Biochemist: The target is a bacterial anti-sigma factor antagonist: MQTLLIRPRKTQLETTAILQPQGSLTNNSVTWFIHQVNAAVMSEKHFSVVIDMNQVDSIDSAGLMAIVNAMKLAQRANKRFCLCSVPRSVSMILELTQLDGVLEIFESISELDSIFEIAA

The starting antibody Fv, numbered sequentially along each chain, is: VH: DVQLQQSGAELVRPGASVKLSCKASGYFFDLMDRHWVKQTPVHGLEWIGAINMDTGNTAYSQKFKGKATKTADKSSSTAYMELRSLTSEDSAVYYCTIFKKSRRSLAYWGQGTLVTVSS VL: DIVMTQSPKSMSMSVGERVTLSCKASENVIKYLSWYQQKPEQSPKLLIYGASKRHTGVPDRFTGSGSATDFTLTLSSVQAEDLADYYCGQGYSEPITFGAGTKLELK

Here is the predicted structure of the unmutated complex.
Amino acid sequence: MQTLLIRPRKTQLETTAILQPQGSLTNNSVTWFIHQVNAAVMSEKHFSVVIDMNQVDSIDSAGLMAIVNAMKLAQRANKRFCLCSVPRSVSMILELTQLDGVLEIFESISELDSIFEIAA
Amino acid sequence: DVQLQQSGAELVRPGASVKLSCKASGYFFDLMDRHWVKQTPVHGLEWIGAINMDTGNTAYSQKFKGKATKTADKSSSTAYMELRSLTSEDSAVYYCTIFKKSRRSLAYWGQGTLVTVSS
Amino acid sequence: DIVMTQSPKSMSMSVGERVTLSCKASENVIKYLSWYQQKPEQSPKLLIYGASKRHTGVPDRFTGSGSATDFTLTLSSVQAEDLADYYCGQGYSEPITFGAGTKLELK
Repeated sequence: MQTLLIRPRKTQLETTAILQPQGSLTNNSVTWFIHQVNAAVMSEKHFSVVIDMNQVDSIDSAGLMAIVNAMKLAQRANKRFCLCSVPRSVSMILELTQLDGVLEIFESISELDSIFEIAA
Repeated sequence: DVQLQQSGAELVRPGASVKLSCKASGYFFDLMDRHWVKQTPVHGLEWIGAINMDTGNTAYSQKFKGKATKTADKSSSTAYMELRSLTSEDSAVYYCTIFKKSRRSLAYWGQGTLVTVSS
Repeated sequence: DIVMTQSPKSMSMSVGERVTLSCKASENVIKYLSWYQQKPEQSPKLLIYGASKRHTGVPDRFTGSGSATDFTLTLSSVQAEDLADYYCGQGYSEPITFGAGTKLELK
């Protein structure tokens, strides 16, 4: 089976894990996020994982690596991995590090709902 | 600040193979997928496929399965595309590009490699 | 595959005129539509992504609009340096597909 390198055309919302981390994604706080996202990626109930970043106020290299590692884990499990609602401060860091080249990002969770409804 | 440097023009005979290269410069390019696009006057721009530089996982347009094979050398940030069993229909300019997933667009393009298959 | 249809195929313009290019997708691509400019002997360059967002360094005379299946690129005042081929391309799903292009020529 050929691996999809561009977002699949359709994803059912009921098989999507949506995680909403709050506060900082930094060396002192990222462990809980890592556990939650790994569990979501490995769960047989989910074929896609979305991280709603709306409540994230800061990120450091540990947070960035956690997101990248989660994306890589999802790729190996043949699952879609996305961010949405990325705050300006985090978005600037993603652009400066060029990680916006590898991460699928939506502007808001409502954009994701629109895509699912249209495809269904 | 992203630059894609492609290998030089190729003049080849029908039935031969050619291996094109694409080297990226900049940060984190071993994490960025490398895409390939063919351009001809008849068919315009055609997406060939992509390779994940970290895992080596590939995607191909159905039209190019069996024609094109992509590989990657992560340590040199260089992607390769081999075109096999060349015919005159393979004469084209081949672009290496980077698709930015956050923008869902081909944001960076190499200079292109002209492949000419002589009869 | 999502078919991208551009119109017109070509147009001749005078400097300073307003130009509107059309791109239609055979399936809903939401807003994941990009516009590319290709000058003679050059590679394509990204102009617009996300239907309406300008890529870095693109002059504000270029405006993208539309959603779902119908998209436009508008040049508010064409300059000589804008004479090129313009392609739309969808980044919504594999395979990435492009329109046949619109050639913009100077009268």

Structural biologist: The structures and outcomes here are a model's predictions, plausible but untested by experiment.

Biochemist: The first trial pairs VH R104S with VL N28W. VH R104, in CDR-H3, forms a salt bridge with target E104 but lies near the like-charged target R80. VL N28 has no steady contact. What happens?

Structural biologist: Predicted binding is about the same, so the starting design remains the reference. The serine hydrogen-bonds to target R7, as do the backbones of VL G91 and Y92, perhaps offsetting the lost bridge. The tryptophan finds no lasting partner.

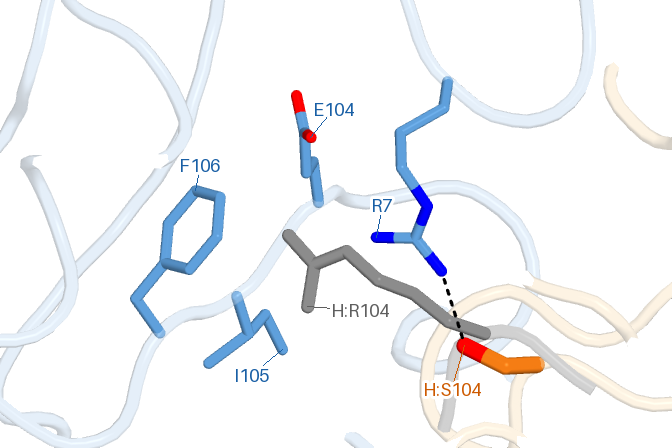
VH R104S near target R7 and E104, with the old side chain gray, the new one orange and target residues blue. In every panel, a dashed line is a polar contact in that particular model; the description keeps to bonds found in a majority of the models.

Biochemist: What about VL I30L/Y32R, in CDR-L1? The isoleucine grazes target I115 and I118, and the tyrosine rests against I115.

Structural biologist: Again the predicted binding hardly changes, and neither mutation is kept. The leucine brushes target S114, while the arginine skims R7, F106 and I115. The tyrosine's packing seems dispensable.

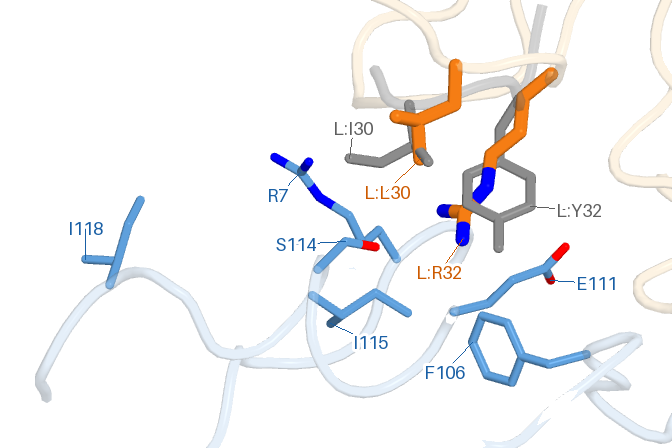
VL I30L/Y32R with target R7, F106, S114, I115 and I118.

Biochemist: Next is VH K100F/K101R, in CDR-H3. VH K100 hydrogen-bonds to target Q98, lies against D100 and G101, and forms a salt bridge with D100. VH K101 pairs backbone to backbone with target G101 and touches V102.

Structural biologist: This design is predicted to bind better and becomes the reference. The phenylalanine gives up the polar bonds but still covers target D100 and G101. The arginine keeps its predecessor's contacts and adds a hydrogen bond to the target V102 backbone. Either mutation could be responsible.

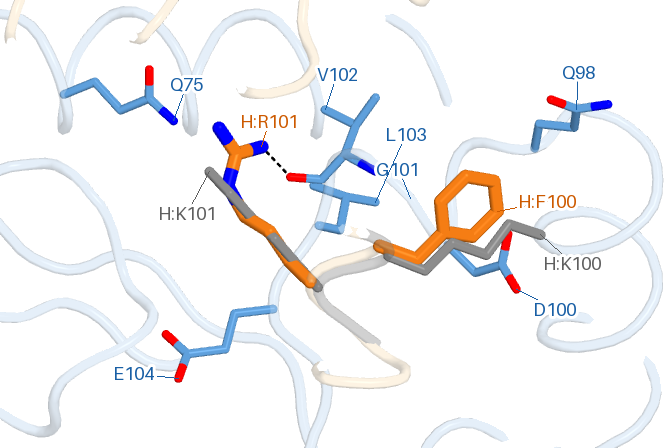
VH K100F/K101R with target Q98, D100, G101 and V102.

Biochemist: Then VH R101E reverses the charge of that arginine, which holds target G101 and V102.

Structural biologist: Predicted binding is far worse. The glutamate loses the backbone bonds and only grazes target V102, and the antibody shifts. Repulsion from the nearby target D100 and E104 may contribute.

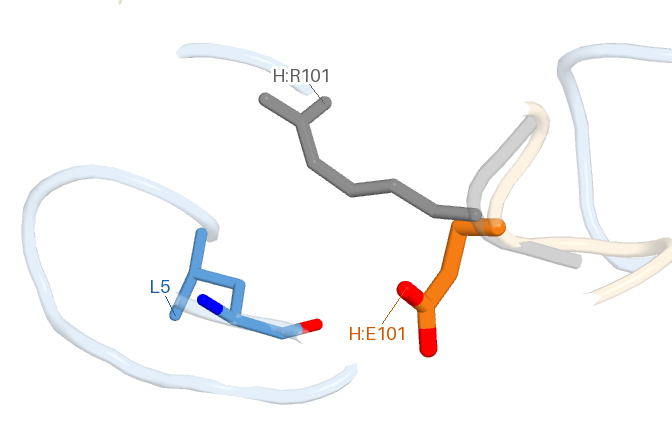
VH R101E with target L5, the old binder laid onto the new pose.

Biochemist: And VH F100N/R101N, replacing both the ring over target D100 and G101 and the arginine against G101 and V102?

Structural biologist: The pair is predicted to bind worse. VH N101 retains the backbone bonds, but VH N100 touches only target G101, and VH N52 loses its hydrogen bond to target Q75. Short polar side chains may cover this stretch less well.

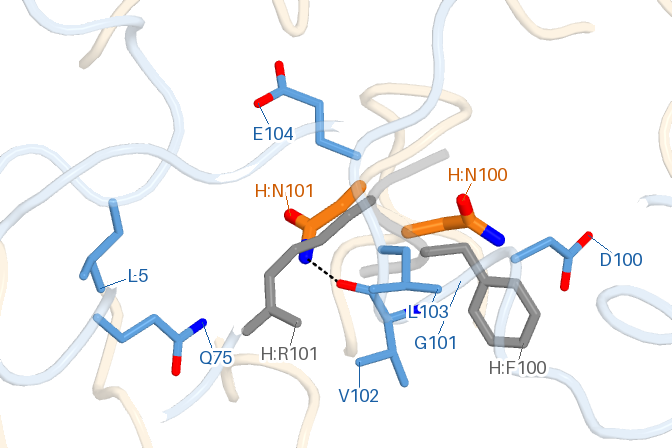
VH F100N/R101N with target Q75, D100, G101 and V102.

Biochemist: What does VH R101N do alone, at the same target G101 and V102 site?

Structural biologist: It too is predicted to bind worse. The local contacts survive, yet the pose moves and the bond to target Q75 again disappears. Backbone bonding alone seems insufficient; arginine's reach or charge may matter.

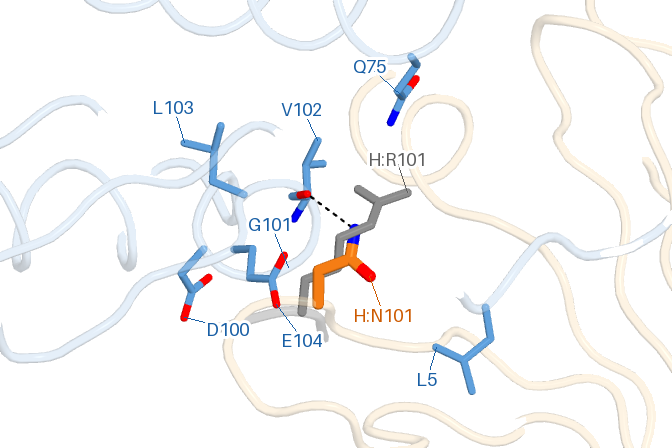
VH R101N with target Q75, G101 and V102.

Biochemist: Now VH S102V. The serine pairs its backbone with target D100 and L103, makes a further hydrogen bond to the D100 backbone, and nestles against D100 and I105.

Structural biologist: The model predicts much worse binding. Those hydrogen bonds vanish and the antibody repositions, leaving valine against target V102, L103 and E104. A branched side chain without a hydroxyl probably cannot fit so close to the target's main chain.

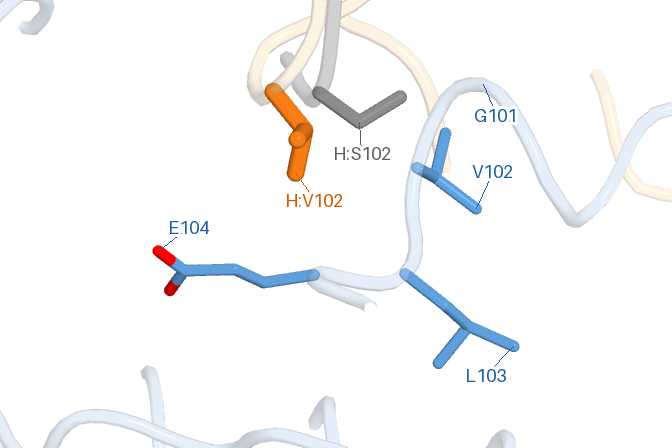
VH S102V with target V102, L103 and E104, the old binder laid onto the new pose.

Biochemist: How about VH F29M, in CDR-H1, where phenylalanine only brushes target Q98?

Structural biologist: Better binding is predicted, and the mutation joins the reference. Methionine touches target Q98 just as lightly, so local contacts don't explain the gain. Elsewhere, VH A59 meets target L5 and VL E94 bonds to the target I6 backbone, possibly through a subtle reseating.

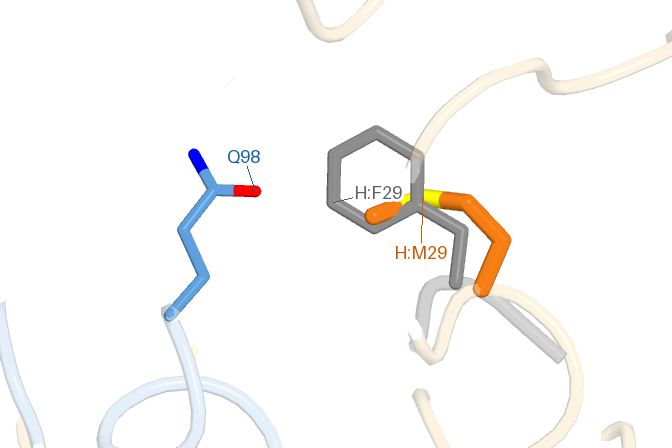
VH F29M with target Q98.

Biochemist: Next, VH R104N. In the current reference, this arginine bonds to the target I6 backbone, leans on P8 and forms a salt bridge with E104.

Structural biologist: That is predicted to bind worse. Asparagine makes no steady contact, and VH H35 leaves target I6. The earlier serine found another partner in target R7, which may be why that design tolerated losing arginine.

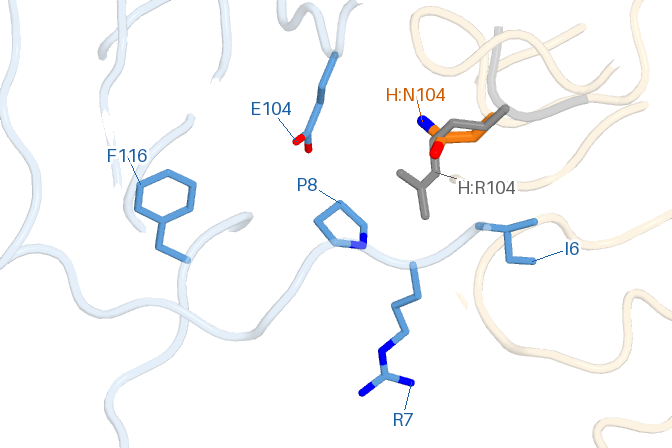
VH R104N with target I6, R7, P8 and E104.

Biochemist: VH D54F, in CDR-H2, replaces an aspartate that forms a salt bridge with target R76. How does it fare?

Structural biologist: It is predicted to bind better and is carried forward. The ring lies against target K72 and R76, and VH T55 now touches target Q75. Lysine and arginine have long hydrocarbon stems, and covering them is plausibly worth more than an exposed salt bridge.

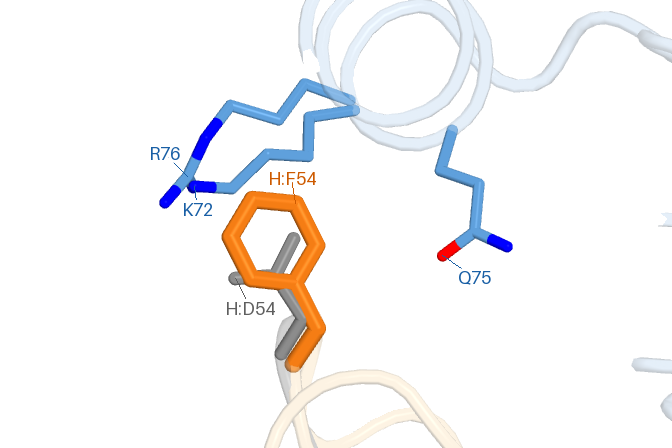
VH D54F with target K72, Q75 and R76.

Biochemist: Then VH Y27W/R101G. The tyrosine skims target T97 and Q98, while the arginine still holds target G101 and V102.

Structural biologist: Predicted binding is far worse. Tryptophan stays as peripheral as tyrosine. Glycine keeps the pairing with target G101 but loses V102, and VH N52 releases target Q75. The missing arginine is the likelier cause, though this trial cannot separate the mutations.

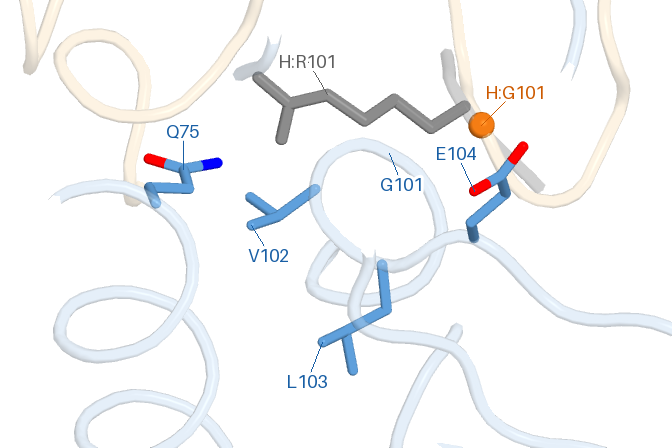
VH R101G with target Q75, G101 and V102.

Biochemist: What about VH F100L with VL I96L? The phenylalanine covers target D100 and G101, and the CDR-L3 isoleucine contacts target I6.

Structural biologist: Together they are predicted to bind worse. VL L96 still meets target I6, but VH L100 reaches only target G101. A broad ring may suit that surface better, although either mutation could carry the cost.

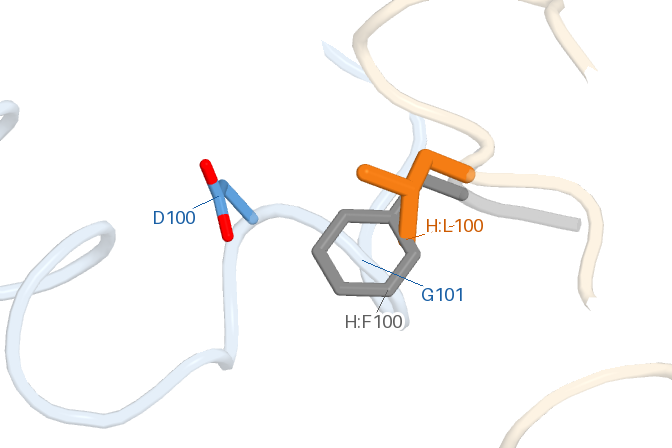
VH F100L with target D100 and G101.

Biochemist: And VL I30Y, where the isoleucine now has no steady target contact?

Structural biologist: Predicted binding is essentially unchanged, so the reference stands. Tyrosine merely grazes target S114, probably too far out to matter.

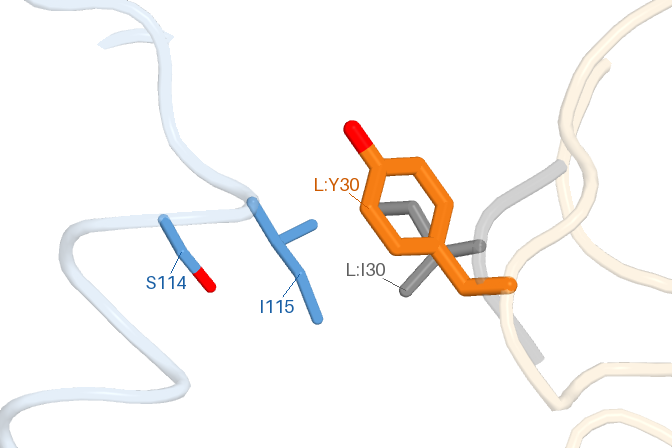
VL I30Y with target S114 and I115.

Biochemist: Next comes VH L31S/R101K. The CDR-H1 leucine touches target K72 and V102, and the arginine binds along target G101 and V102.

Structural biologist: This pair is predicted to bind far worse. Serine loses target K72, lysine lacks the bond to the V102 backbone, and the Q75 bond goes too. Positive charge alone may not replace arginine, but the smaller VH 31 side chain could also be to blame.

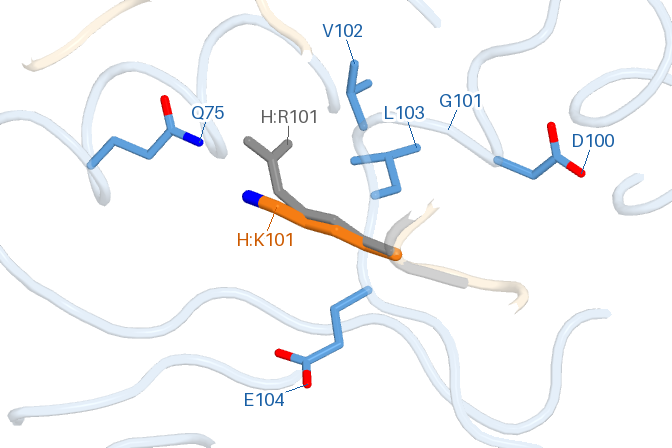
VH R101K with target Q75, G101 and V102.

Biochemist: What about VH R101M, a long, uncharged replacement at target G101 and V102?

Structural biologist: The prediction is much worse binding. Methionine preserves the pairing with target G101 but trades V102 for L103 and E104. Length alone seems no substitute for arginine's charged, hydrogen-bonding tip.

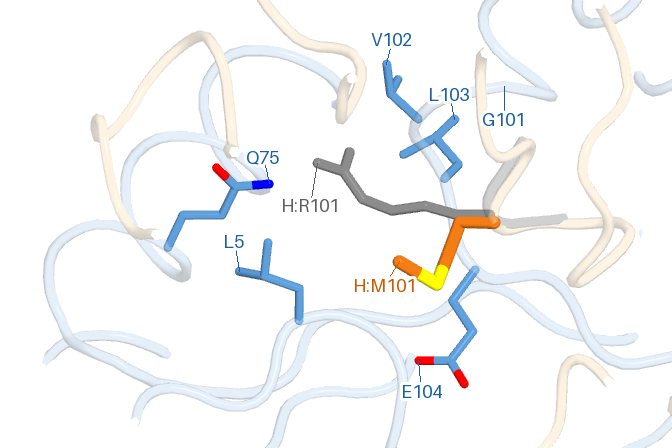
VH R101M with target G101, V102, L103 and E104.

Biochemist: Which design is best overall?

Structural biologist: The one carrying VH F29M/D54F/K100F/K101R, which is predicted to bind far better than the start, with a confidently modelled interface: VH: DVQLQQSGAELVRPGASVKLSCKASGYFMDLMDRHWVKQTPVHGLEWIGAINMFTGNTAYSQKFKGKATKTADKSSSTAYMELRSLTSEDSAVYYCTIFFRSRRSLAYWGQGTLVTVSS VL: DIVMTQSPKSMSMSVGERVTLSCKASENVIKYLSWYQQKPEQSPKLLIYGASKRHTGVPDRFTGSGSATDFTLTLSSVQAEDLADYYCGQGYSEPITFGAGTKLELK

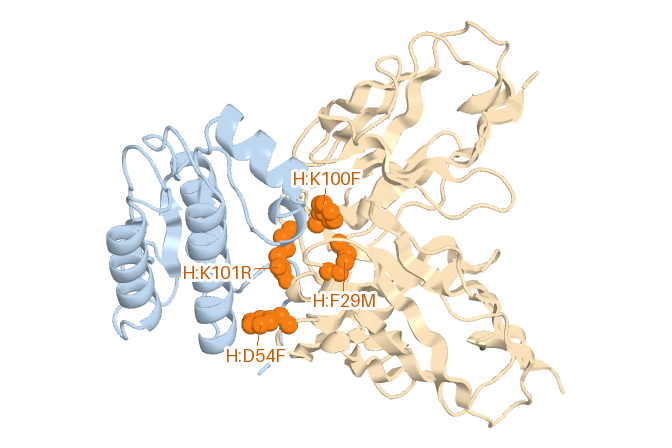
The final complex, with the target pale blue, the binder pale orange and side chains that differ from the start as orange spheres.

Biochemist: So what does this target want from a binder?

Structural biologist: The predictions favor a CDR-H3 that pairs with the backbone of target D100 through L103. That means arginine at VH 101, a small hydroxyl-bearing serine at VH 102 and probably an aromatic ring at VH 100. Arginine at VH 104 supplies a salt bridge to target E104.

Beside that core, they favor phenylalanine at VH 54 over target K72 and R76, and methionine at VH 29, for unclear reasons. The best design also retains VH L31 against target K72 and V102, VH N52 bonded to target Q75, and VH F99 with VL E94 and I96 around target I6.

The predictions argue against replacing VH R101, especially with glutamate or methionine, and against valine at VH 102 or asparagine at VH 104. Extra bulk at VL 28 or 30 appears to offer little.